# Shaping a minibinder for a YolD-like protein

The target is a YolD-like family protein from Paenibacillus macquariensis, or possibly one domain of it. Its site combines an acidic helix, a lysine-rich N-terminal loop, and a hydrophobic patch beside a turn between strands.

Target sequence: MNAVPKPSGKKSTVSRPKRDDFELEELAEKIGEAKESSKRLRFVVWRNNDLIEGIVTELEPATQRVHIQTRDNGLLKILFIDILRADNIE

Starting minibinder, 89 residues: MSEEFEEIKRKAREVREEVKRELKKEGYGVDSEFVMEVFFFVFVHFESNKPRDQLVDEFYRLQKDEYDEEYVELVVRIIKKYLKRAENQ

Computed backbone of the complex, before any changes:
């Protein structure tokens, strides 16, 4: 009886590619540092075939959104967990 | 600047790990995406000009759209405890 775990409380079954805690912490740190330095990054976003390039302008804790100001596509608001990778632009 | 990032990152880890422990203690499964969203919340909460209690209330309202209310309530209680300690320091 006591050994049976409850299910997680998650309502959705849609899942992203798996990433471990280390990968996600490194991503959060890179985004935070880029915001501090106004450094332009290239983002790979889950279910979005276009690469997104821009400057991180705001990090919203409650909504989990990373605000990315792009040159051509305006201000984008992307869920942190949907960002698969963020790369420096040469 | 990186010293401040390391301090906040360390605190975000502490909150995430406490959330994991409480979920396990109550017999819940640990949803990895949710606990990373908790990490991110703590990691970046200092970026907002809103009162911390308002931020937590907004987090609660939005998260209960994705997670069962009981699950979110347990986690929000832990976040509130942490943020109250940080505010008093």
């Amino acid at each position: 009886m006591n050994a049976v775990p409850k299910p997680s409380g998650k309502k959705s079954t849609v899942s992203r590619p798996k990433r471990d805690d280390f990968e996600l912490e490194e991503l959060a740190e890179k985004i935070g540092e880029a915001k501090e330095s106004s450094k332009r990054l290239r983002f790979v976003v889950w279910r979005n075939n276009d690469l997104i390039e821009g400057i991180v302008t705001e990090l919203e804790p409650a909504t989990q959104r990373v605000h990315i100001q792009t040159r051509d596509n305006g201000l984008l608001k992307i869920l942190f967990i949907d960002i698969l990778r963020a790369d420096n632009i040469e | 600047m990186s010293e401040e990032f390391e301090e906040i990152k360390r605190k975000a880890r502490e909150v995430r790990e406490e959330v994991k422990r409480e979920l396990k203690k109550e017999g819940y499964g640990v949803d990895s995406e949710f606990v990373m969203e908790v990490f991110f919340f703590v990691f970046v909460h200092f970026e907002s000009n809103k009162p911390r209690d308002q931020l937590v209330d907004e987090f609660y309202r939005l998260q209960k759209d994705e997670y069962d209310e009981e699950y979110v309530e347990l986690v929000v209680r832990i976040i509130k405890k942490y943020l109250k300690r940080a505010e008093n320091q």

Helix 1 of the binder offers basic side chains to target D21, E25 and E29. Helix 2 lays phenylalanines across the middle of the site, and helix 3 meets the target's P61–T63 turn. All structures and binding effects here come from computation, with nothing measured. Each design is compared with the parent sequence, the best one so far, and mutations always refer to the binder.

## The central helix and its flanks

Design 1, R16L/D31F, is predicted to bind much worse. In the parent, binder R16 forms a salt bridge with target E25, while binder D31 grazes target S8 and K10. The mutant has no reliably modelled complex. Losing the charge pair or placing a ring among polar residues could each be responsible.

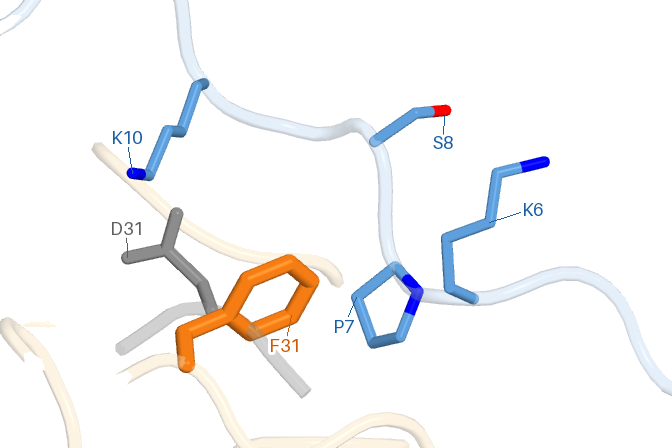
D31F near target K6, P7, S8 and K10, with the old side chain gray, the new one orange and target residues blue. The close-ups each come from a single predicted structure, whose polar contacts are dashed; the text goes by what most predictions agree on, which may be fewer bonds.

For F41M/E47N, the predicted effect is neutral, and the parent stays. Methionine keeps the ring's contact with target P61 but not A62, and asparagine gives up the salt bridge to target K35. New contacts, including a hydrogen bond from binder Q63 to target Q64, may compensate.

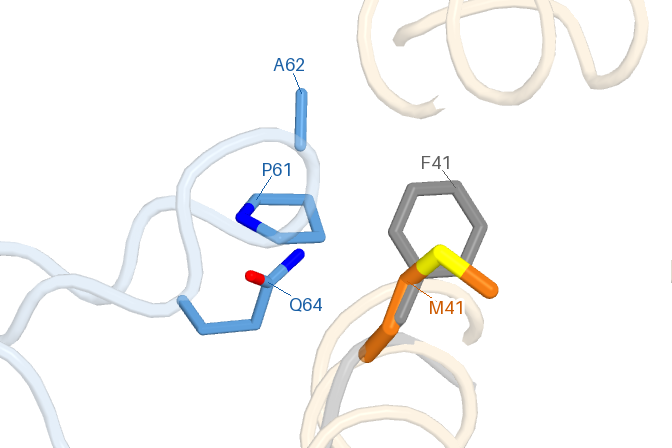
F41M beside target P61, A62 and Q64.

F43L/K64R is predicted to be neutral and is not kept. Leucine still rests against target A28, though it loses E29, and position 64 retains its backbone hydrogen bond to target K11. Both mutations preserve chemical character, which probably explains the tolerance.

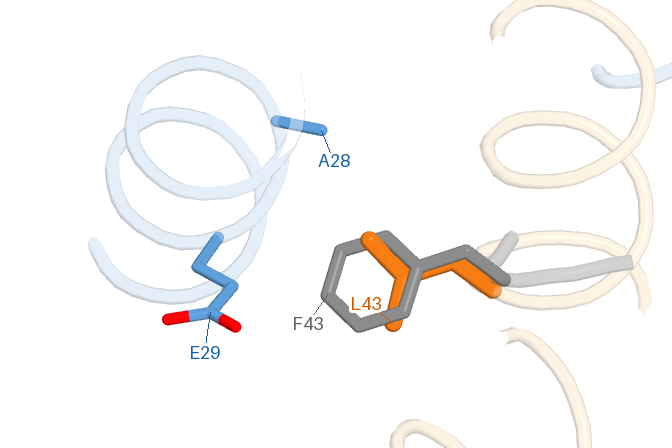
F43L beside target A28 and E29.

F39D/L55I is predicted to be strongly deleterious. Binder F39 originally lies against target E25, and binder L55 against target P61, but the mutant's placement is uncertain. Repulsion between aspartate and the acidic helix is a plausible cause, although L55I may contribute.

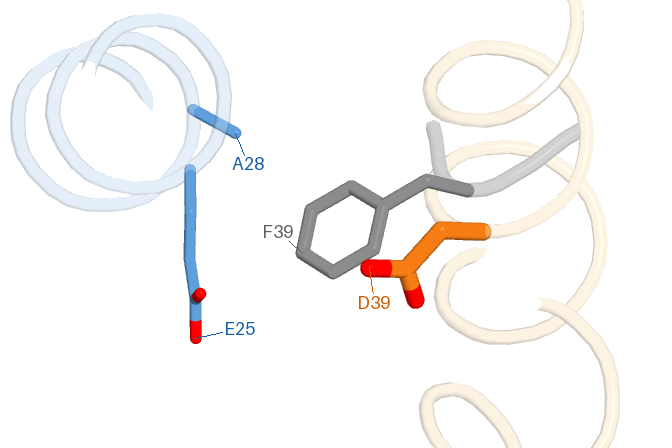
F39D near target E25 and A28.

With Y28R/F41E, predicted binding is far worse. The pair removes one ring from target K6 and another from target P61 and A62, and no dependable bound arrangement emerges. Arginine near a lysine and glutamate on a nonpolar turn both seem poor matches.

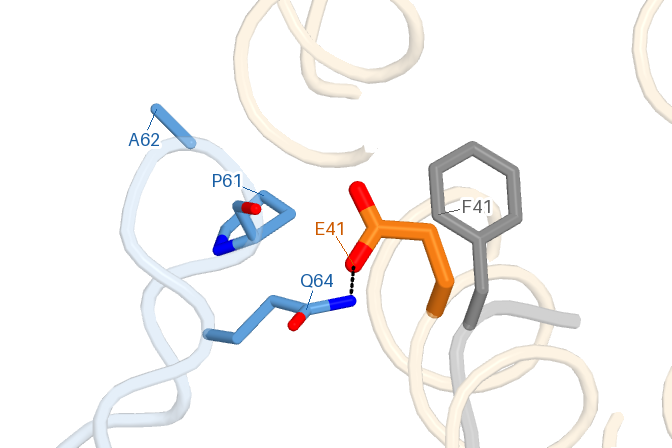
F41E near target P61, A62 and Q64.

## The target's turn and N-terminal loop

L55K/L62H leaves predicted binding about the same, so the parent stands. Lysine only brushes target P61, where leucine made steady contact. Histidine stays against target T63 and adds a hydrogen bond to its backbone, perhaps offsetting that loss.

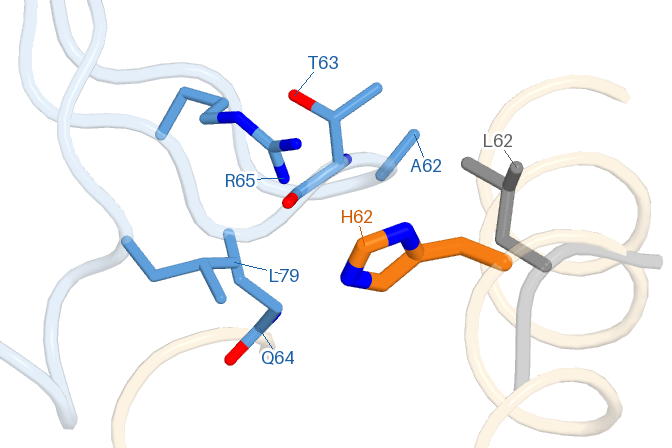
L62H among target A62, T63, Q64, R65 and L79.

The predicted effect of G27I/F59L is strongly negative. Binder G27 only skims target K6, as binder F59 does the target's turn, so direct contacts explain little. The mutant cannot be placed with confidence. Its own fold may need the flexible glycine or the bulky ring.

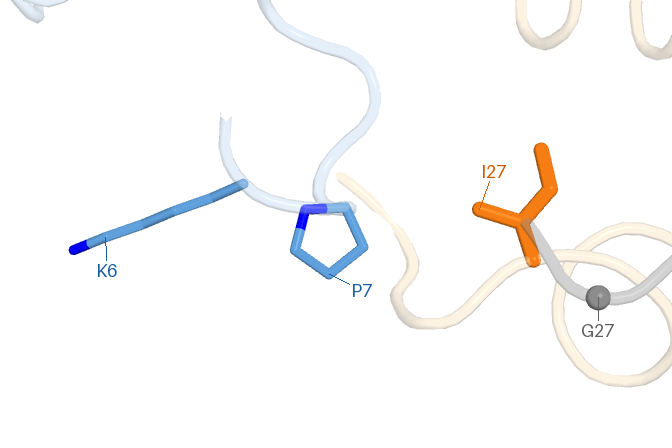
G27I near target K6 and P7.

D31E/E37K is predicted to be neutral and is set aside. The longer acid at position 31 reaches target S8 and K10, hydrogen bonding to the serine. Lysine at 37 lies along target Q64 as glutamate did, suggesting that this contact accepts either charge.

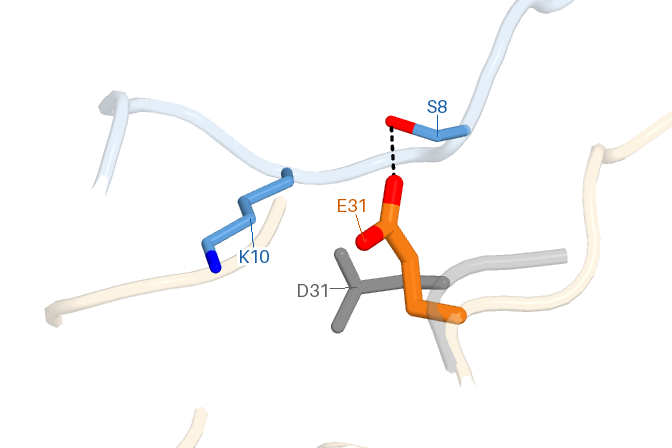
D31E beside target S8 and K10.

Y28W/V44A is predicted to bind better and becomes the parent sequence. Tyrosine contacted target K6, whereas the broader tryptophan also covers S8 and G9. Alanine keeps valine's contacts with target L59 and P61. Nearby, binder F40 gains target V66, and binder F43 gains target G32 and L59. A smaller residue at 44 may let these rings settle closer, but the two mutations' contributions cannot be separated.

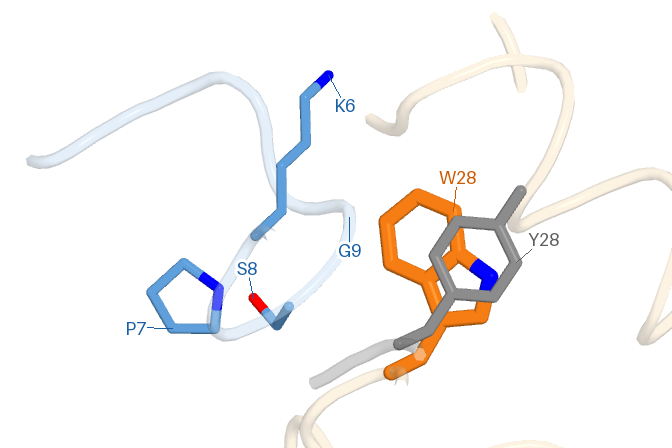
Y28W alongside target K6, P7, S8 and G9.

## The binding face of helix 2

F43E/L62I is predicted to bind far worse than this parent. Binder F43 touched target A28, G32 and L59, while glutamate finds no stable partner. Isoleucine keeps target T63 and adds Q64, but binder F5 leaves the acidic helix. Since leucine was tolerated at 43, lost hydrophobic character is a likely cause.

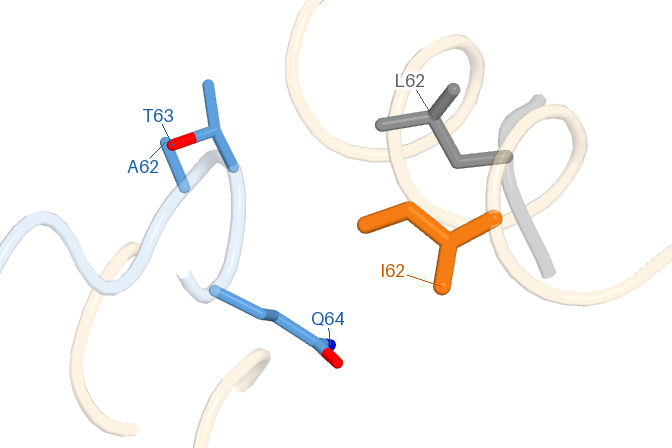
L62I beside target A62, T63 and Q64.

For E17K/F39W, the predicted effect is negative. Lysine removes a like-charge encounter with target D21 but makes no lasting contact. At 39, the larger ring shifts from target E25 and A28 to A28 and E29, and helix 1's salt bridges rearrange. The extra bulk may disturb the fit.

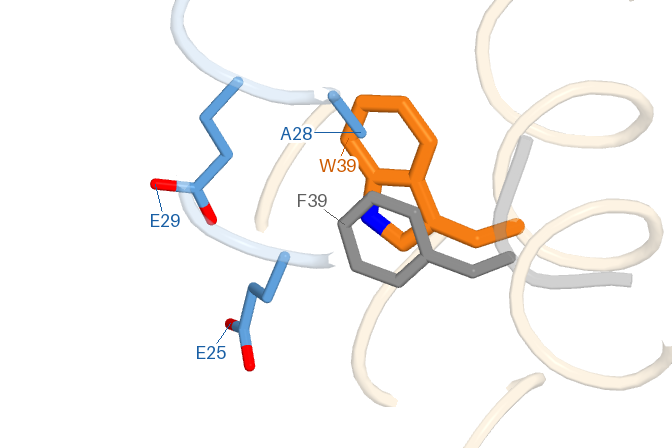
F39W beside target E25, A28 and E29.

E37F/K64D is predicted to be deleterious. Phenylalanine preserves the interactions with target Q64 and adds I81, but position 64 loses its backbone hydrogen bond to target K11, which arginine had kept. Binder F5 also leaves the acidic helix. These losses may outweigh the added contact.

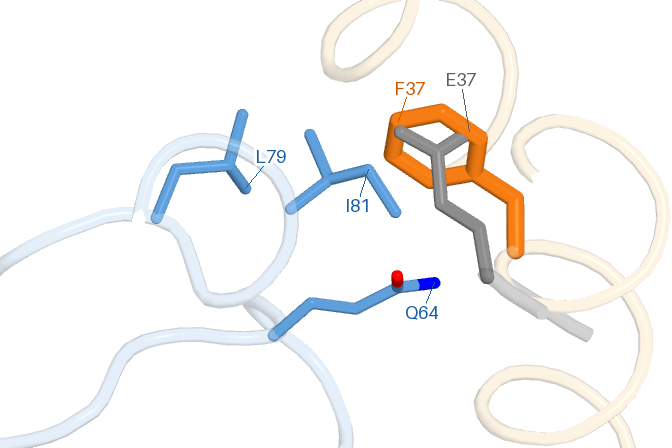
E37F beside target Q64, L79 and I81.

E33Y/F41Q has a strongly negative predicted effect. Tyrosine trades salt bridges with target K10 and R16 for hydrogen bonds to the backbone of target P17 and R19. Glutamine keeps target P61 and loses A62, just as the tolerated methionine did. Its polarity, or the missing salt bridges, may therefore matter more than that lost contact.

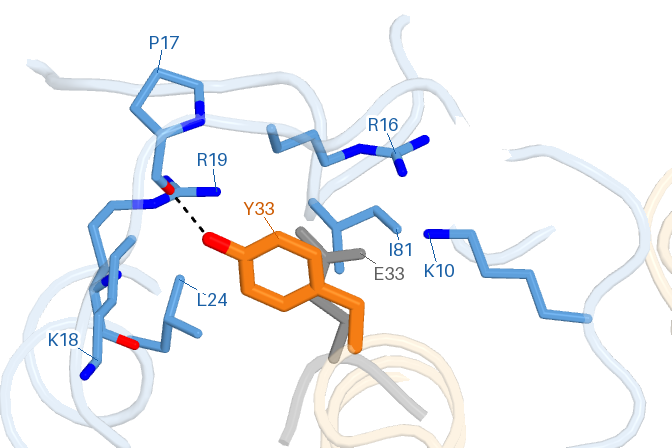
E33Y among target K10, R16, P17, R19 and I81.

M36F/D68Q is predicted to bind much worse. Phenylalanine retains methionine's contacts with target L24, E25 and F80 and adds A28. Glutamine keeps the backbone pairing with target G9 but loses the salt bridge to target K6. Either the lost charge or a rigid ring replacing a flexible chain could be costly.

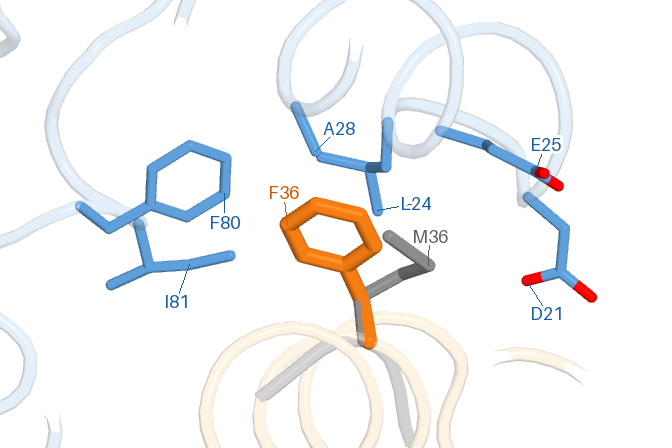
M36F among target L24, E25, A28 and F80.

## The start of helix 2 and the hydrophobic patch

The predicted effect of V30A/S32E is neutral, leaving the parent in place. Neither valine nor alanine at 30 engages the target steadily. Serine at 32 grazed target R19, D21 and L24, and glutamate merely brushes target K18, so little is exchanged.

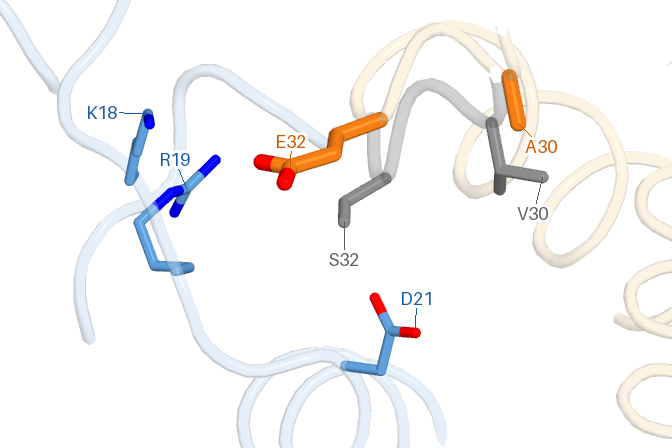
S32E and V30A with target K18, R19 and D21.

S32I/E37K is predicted to be beneficial and is carried forward. Isoleucine turns serine's glancing contact into packing against target D20 and D21, whose carbon atoms can support a nonpolar neighbor. Lysine preserves the contact and backbone hydrogen bond with target Q64. E37K appeared earlier in a neutral pair, which points toward S32I, but neither mutation is tested alone.

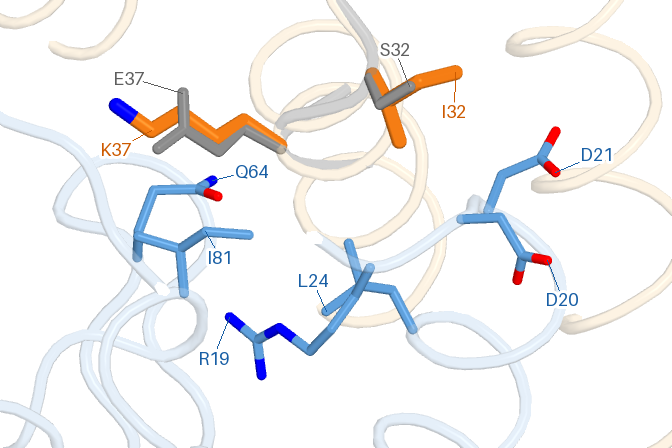
S32I and E37K with target D20, D21, Q64 and I81.

With F40L/E58K, predicted binding is far worse. Binder F40 spanned target L59, Q64, V66 and F80, whereas leucine reaches only Q64 and F80. Position 58 still meets target A62, but binder K37 loses its hydrogen bond. Leucine probably underfills the patch, although the charge reversal may also count.

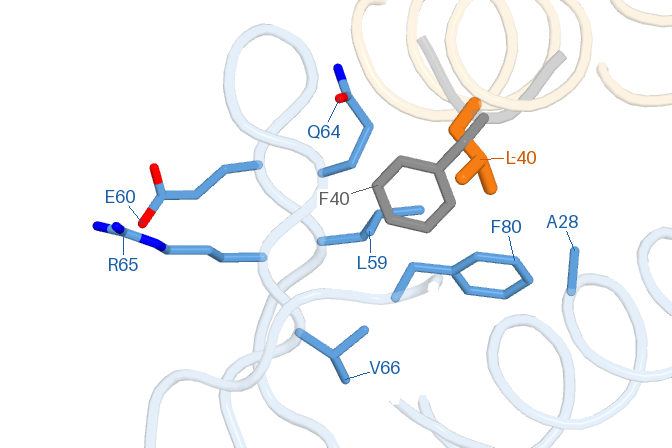
F40L among target L59, Q64, V66 and F80.

D31F/F59Y is predicted to be strongly deleterious. Phenylalanine at 31 lies against target S8, G9 and K10, a loop that aspartate only grazed. Tyrosine loosens position 59's contact with target A62, and binder I32 loses target D20. Both positions also changed in earlier unfavorable pairs, so either could be responsible.

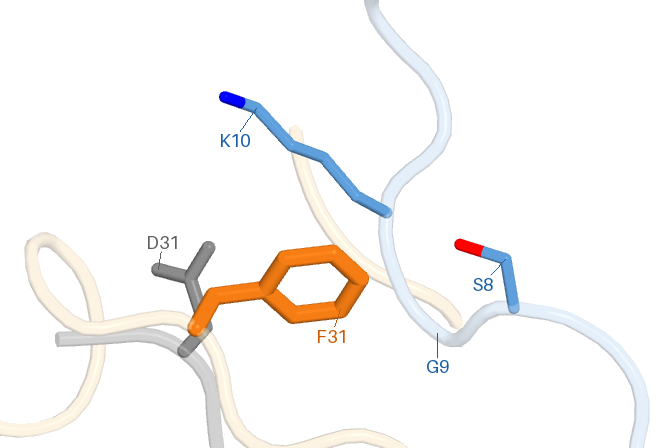
D31F beside target S8, G9 and K10.

## The interface as a whole

The best design is Y28W/S32I/E37K/V44A, which is predicted to bind far better than the start and has a confidently modelled interface.

Final sequence: MSEEFEEIKRKAREVREEVKRELKKEGWGVDIEFVMKVFFFVFAHFESNKPRDQLVDEFYRLQKDEYDEEYVELVVRIIKKYLKRAENQ

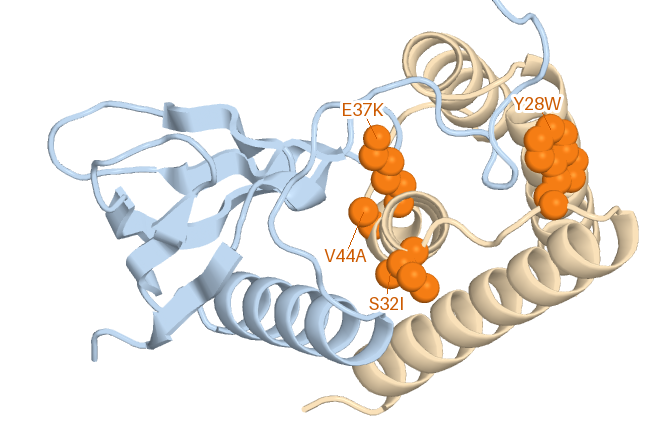
The final complex, with the target pale blue, the binder pale orange and the side chains changed from the start as orange spheres.

The predictions favor a hydrophobic center on binder helix 2, although paired mutations make each positional preference an inference. Binder F40 fills the patch around target L59, V66 and F80. Binder positions 41 and 43 suit nonpolar side chains, tolerating methionine and leucine respectively, while M36 and F39 appear best at their original size. Alanine at 44 is favored together with tryptophan at 28, as is isoleucine at 32 with lysine at 37.

Around this center, the predictions favor complementary charges: basic residues on helix 1 facing the acidic helix, and binder E33 and D68 facing the target's basic loop. They also favor keeping binder F59, an acid at 31, and lysine or arginine at 64. The changes to avoid are acidic or polar replacements for the central phenylalanines, a smaller side chain at 40, and aromatic rings at 31, 33 or 36, even when those rings add contacts.